Researcher: The target is a KOW domain-containing protein from Catellatospora, possibly just one domain of it. Its sequence: MSGSPTNWVTGDGDMVSIGDYVALDLDSDAVGRIVAVCGDATGRPLVQVTEGHRSGKRLAVWPTQMLLRVQR

The starting minibinder: SRRAMLELKKKRIKALLDRLVKQGKVSPELAKEIEDLMVLILDRAPEDDEILSEGMTAYNELAYHLQEQSPPEVIQKALEKVQKVAKIVSQ

Here is the predicted structure of the unmutated complex.
Amino acid sequence: MSGSPTNWVTGDGDMVSIGDYVALDLDSDAVGRIVAVCGDATGRPLVQVTEGHRSGKRLAVWPTQMLLRVQR
Amino acid sequence: SRRAMLELKKKRIKALLDRLVKQGKVSPELAKEIEDLMVLILDRAPEDDEILSEGMTAYNELAYHLQEQSPPEVIQKALEKVQKVAKIVSQ
């Protein structure tokens, strides 16, 4: 696990980690919480979507696709 | 509004690509090609969110691999994904 990131840099240059809420740069505003590191070789964040029409889905996303949200 | 959201996406795409050019991580010529493909996608994608979201995901895969200076074959495959979405919206 020492080689797997648990911090990522978003498309706007913000640092985020597991537990943070992010908007996802998709077709519309989707918000989710970073819940894990994806198990593939890319080490991408796995985001549990909590707002928007994709609510309930888990998506492995590219770090540049994320935008830091103010936490609630 | 949807139009304002799409214009914001265009601005963010340009800003990220310009940053990568300044960092020497992508040529100005390739950055312009990527921007043009994404403008086409954003201007043409139907209100159905499948095509737009596919385009944004493909773009961000490409941008990430450029940022990380991944092997050229990885970058080329990511570029081809963006090109595929652009072809779909051009039909």

What is the site like?

Modeller: Binder helices 1 and 3 cover an acidic stretch around target D25 and D27, and a patch running from target W62 to Q65. Every structure here, and every gain, loss or unchanged result, is computed rather than measured.

Researcher: Assess whether E61D+H65N damages predicted binding.

Modeller: It does, severely. Both original helix 3 residues lie against target W62. Shorter side chains may not reach that ring, but the variant cannot be placed reliably, and neither mutation can be blamed alone.

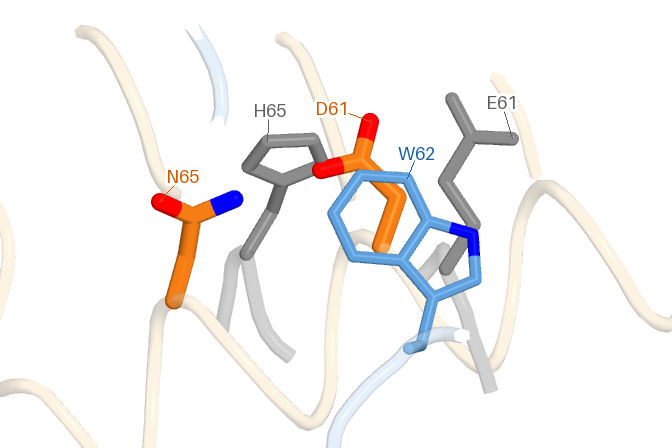
E61D+H65N near target W62, with old side chains gray, new ones orange and target residues blue. These views use one predicted model apiece and draw its polar contacts as dashes; a bond that most other predictions lack is treated as absent in the text.

Researcher: Does R19H leave binding intact?

Modeller: Yes, essentially untouched in the prediction. This helix 1 position loses its hydrogen bond to the backbone of target G11, which suggests the bond is dispensable. The starting design remains the current lead.

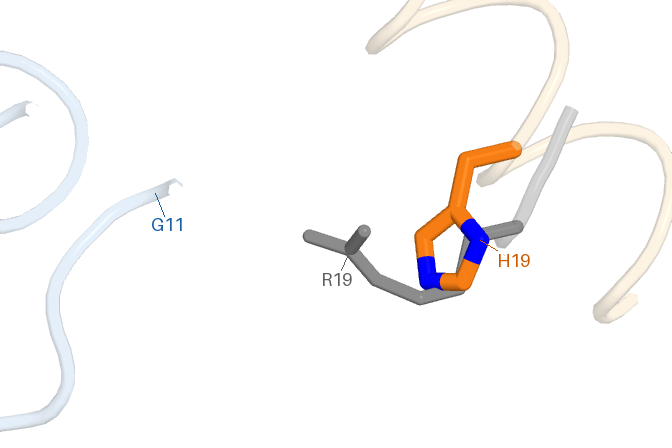
R19H near target G11.

Researcher: With N60S, is binding tightened or loosened?

Modeller: Tightened, by the look of the prediction, so it is kept. On helix 3, serine retains the backbone hydrogen bond to target T64 and contact with Q65, but gives up asparagine's other hydrogen bonds to them. These contacts don't explain the gain.

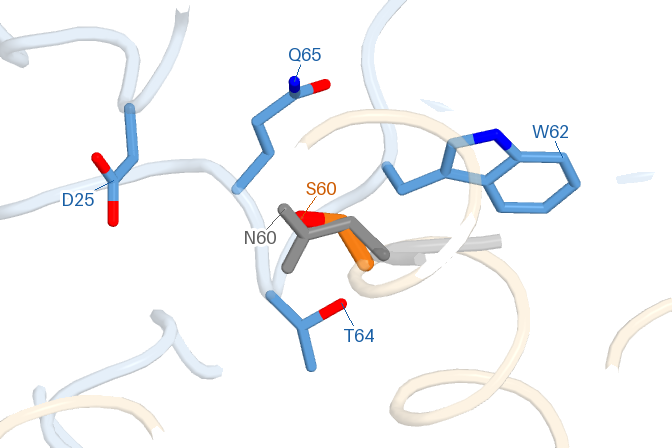
N60S near target W62, T64 and Q65.

Researcher: If we introduce K9N, should we expect improvement?

Modeller: No, expect a steep decline. The helix 1 lysine forms a salt bridge with target D25 and a hydrogen bond to the L26 backbone. Asparagine only grazes D25 and L67, and the binder shifts position. Lysine's charge and reach probably anchor it.

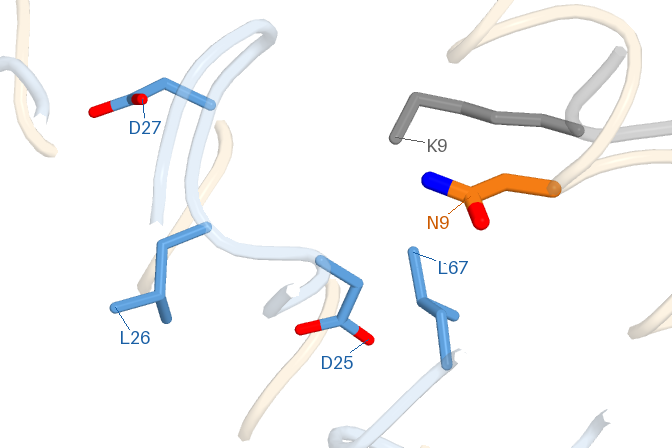
K9N near target D25, L26, D27 and L67.

Researcher: Would S53W+T57N bind less well than the current lead?

Modeller: No, it is predicted to bind better, and both helix 3 mutations are carried forward. Where serine meets only target D27, tryptophan spreads across L26, D27, R54 and L59, plausibly burying more surface. Binder N57 preserves threonine's hydrogen bond to target Q65, and binder E50 gains a salt bridge with target R54.

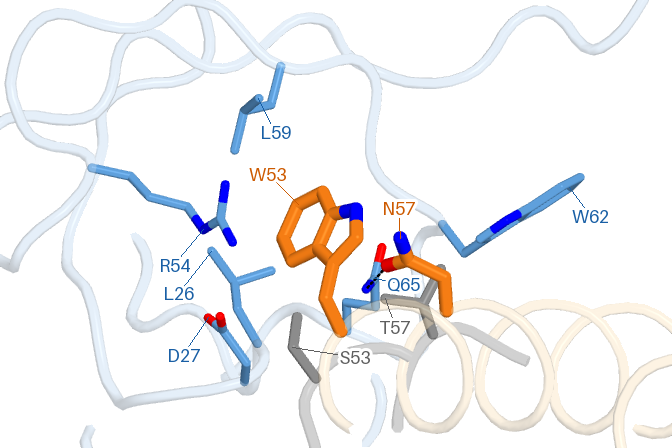
S53W+T57N near target L26, D27, R54, L59 and Q65.

Researcher: Assess whether E61Y damages binding.

Modeller: It does; predicted binding suffers. Tyrosine rests against target W62 as glutamate does, so the ring finds no new partner. The bridge from binder E50 to target R54 disappears, which may contribute.

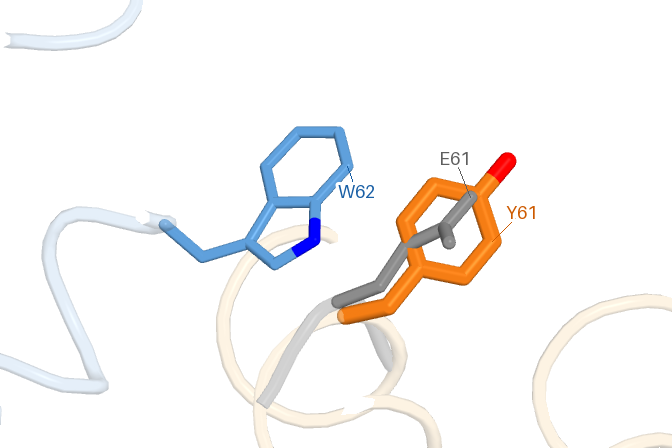
E61Y near target W62.

Researcher: Does Y64N leave binding intact?

Modeller: No, it impairs modelled binding. Either side chain reaches from helix 3 to target W62 and P63, but a small amide probably covers those rings less effectively than an aromatic face.

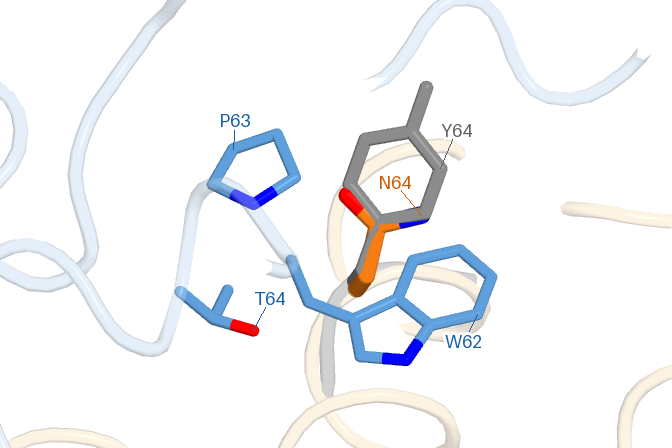
Y64N near target W62, P63 and T64.

Researcher: With K9N+W53F, is binding tightened or loosened?

Modeller: Greatly loosened, the prediction suggests. Position 9 again loses its bonds to target D25 and L26, while phenylalanine keeps only target L26 from tryptophan's footprint. K9N is already damaging alone, so the share due to W53F is unclear.

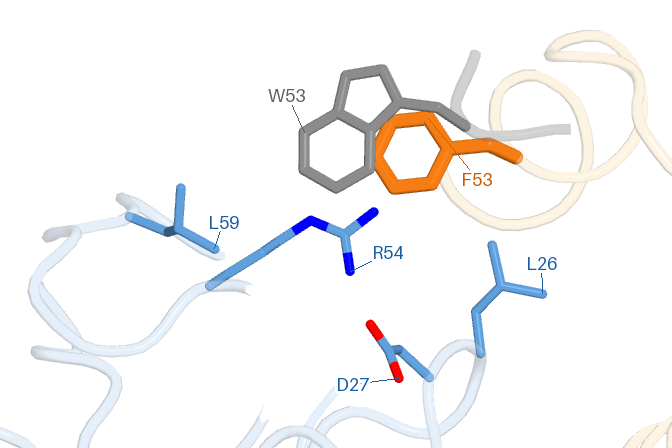
W53F near target L26, D27, R54 and L59.

Researcher: If we introduce R12L+N57D, should the binder improve?

Modeller: No, expect a large decline. On helix 1, leucine keeps contact with target L67 but loses arginine's salt bridges to D25 and D29. Binder D57 loses the hydrogen bond to target Q65, and binder W53 slips off target L26 and L59. Both mutations make the binder more negative, which probably suits this acidic site poorly.

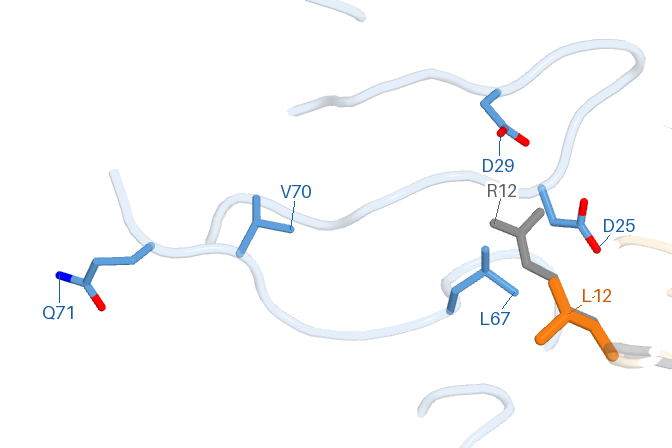
R12L near target D25, D29 and L67.

Researcher: Would W53S bind less well than the current lead?

Modeller: Yes, less well, as computed. Serine retains target D27 but leaves L26, R54 and L59, and binder E50 loses its salt bridge. Because N57 stays in place, this step isolates the tryptophan and supports the value of its broad ring.

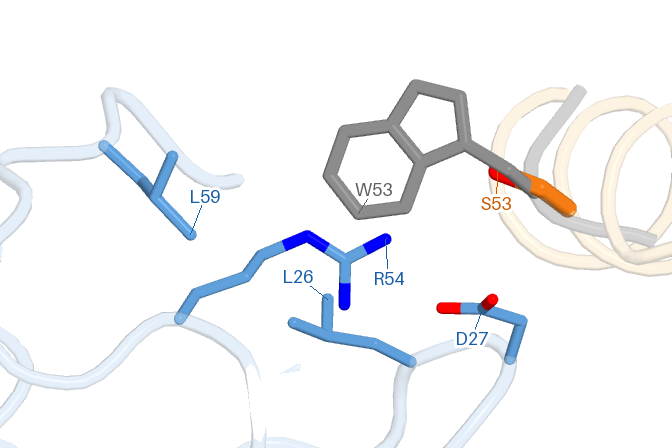
W53S near target L26, D27, R54 and L59.

Researcher: Assess whether L16I+A63G damages binding.

Modeller: It does; predicted binding suffers badly. Binder L16 on helix 1 and A63 on helix 3 both press against target T64. Isoleucine keeps only the contact with target G11, and glycine hardly reaches T64. Glycine may also loosen the helix, but the mutations' effects cannot be separated.

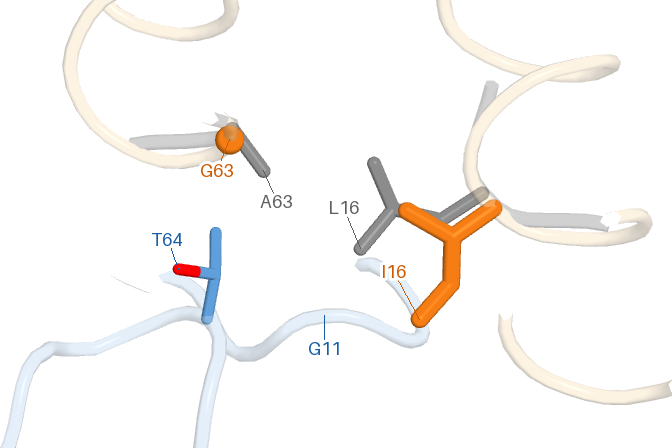
L16I+A63G near target G11 and T64.

Researcher: Does V85I leave binding intact?

Modeller: Yes, predicted binding is essentially unchanged. This position lies on helix 4, where neither side chain makes lasting contact with the target. The mutation is not kept.

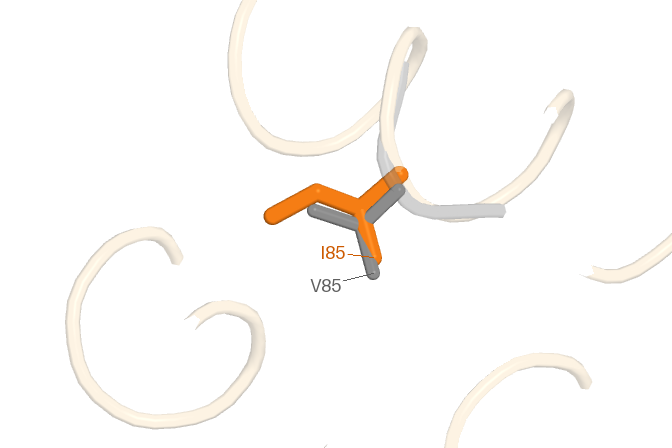
V85I, with no target residue close enough to be drawn.

Researcher: With R12L alone, is binding tightened or loosened?

Modeller: Loosened, going by the prediction. Leucine still meets target L67, but the salt bridges to D25 and D29 vanish, and binder E50 now sits near the similarly charged target D27. Nonpolar contact apparently cannot replace arginine's charge.

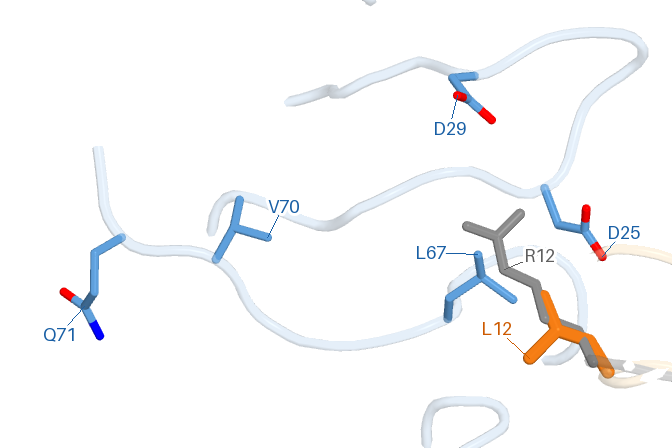
R12L near target D25, D29 and L67.

Researcher: If we introduce M56K, should we expect improvement?

Modeller: No, expect a decline. The helix 3 methionine lies against target D25 and L26. Lysine keeps both, reaches D27 and adds a salt bridge with D25. Stripping water from its charge may cost more than that bridge repays.

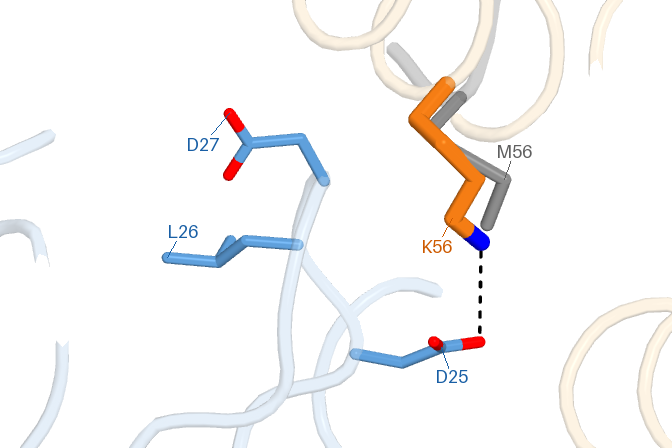
M56K near target D25, L26 and D27.

Researcher: Would Q67R bind less well than the current lead?

Modeller: No, it is expected to bind better, and it is kept. The helix 3 glutamine only brushes target V9, T10 and T64. Arginine settles against V9 and hydrogen-bonds to the backbone of V9 and T10, probably helped by its length and donor-rich tip.

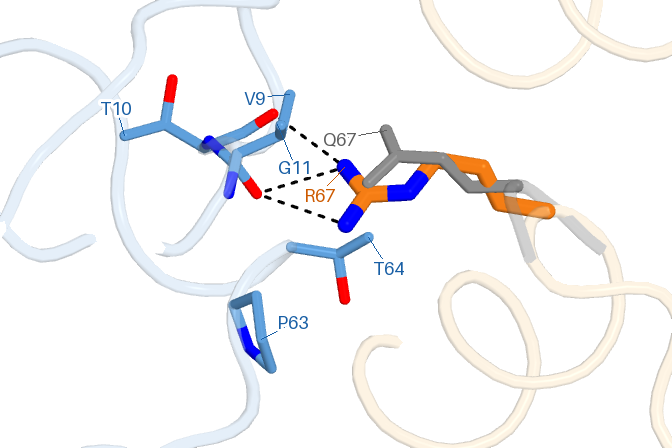
Q67R near target V9, T10 and T64.

Researcher: Assess whether reverting with S60N damages binding.

Modeller: It doesn't; computed binding is stable, and serine stays. Asparagine regains hydrogen bonds to target T64 and the Q65 backbone, while binder A63 loses target T64 and binder H65 loses target W62. These changes may cancel, and serine's earlier advantage seems to depend on the surrounding sequence.

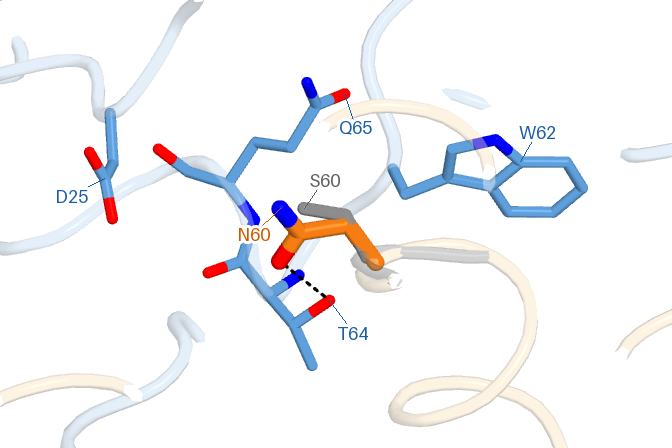
S60N near target W62, T64 and Q65.

Researcher: Does R19L leave binding intact?

Modeller: Yes, essentially untouched as modelled, and it is not adopted. Leucine loses the hydrogen bond to the target G11 backbone and finds no stable partner. As with histidine, that bond appears to matter little.

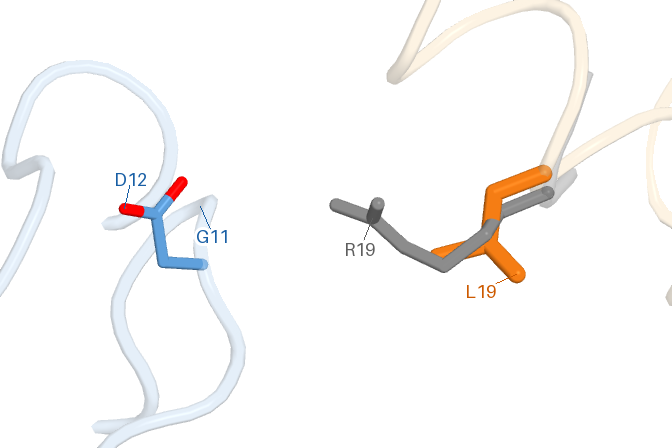
R19L near target G11 and D12.

Researcher: Which design comes out best overall?

Modeller: The one carrying S53W+T57N+N60S+Q67R, predicted to bind far better than the start, with a confidently modelled interface. Its sequence: SRRAMLELKKKRIKALLDRLVKQGKVSPELAKEIEDLMVLILDRAPEDDEILWEGMNAYSELAYHLREQSPPEVIQKALEKVQKVAKIVSQ

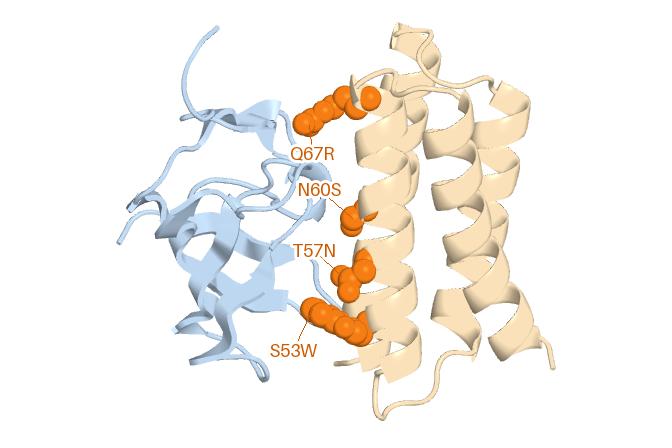
The final complex, with the target pale blue, the binder pale orange and side chains that differ from the start as orange spheres.

Researcher: What does this target want from a binder?

Modeller: The predictions favor long, positive side chains on helix 1: K9 facing target D25, and R12 facing target D25 and D29. On helix 3, they favor a broad aromatic W53 across target L26, D27, R54 and L59, an uncharged M56 against target L26, an aromatic Y64 over target W62 and P63, and R67 reaching the backbone of target V9 and T10.

They also favor keeping binder E61 and H65 beside target W62, binder L16 and A63 against target T64, and a neutral hydrogen-bonding residue at 57 for target Q65, though among these only E61 is varied alone. Binder position 60 accepts serine or asparagine, and positions 19 and 85 tolerate the mutations tried.

They argue against removing the positive charges at 9 and 12, shrinking the aromatics at 53 and 64, or putting tyrosine at 61. They also disfavor lysine at 56, even though it gains a salt bridge on this acidic surface.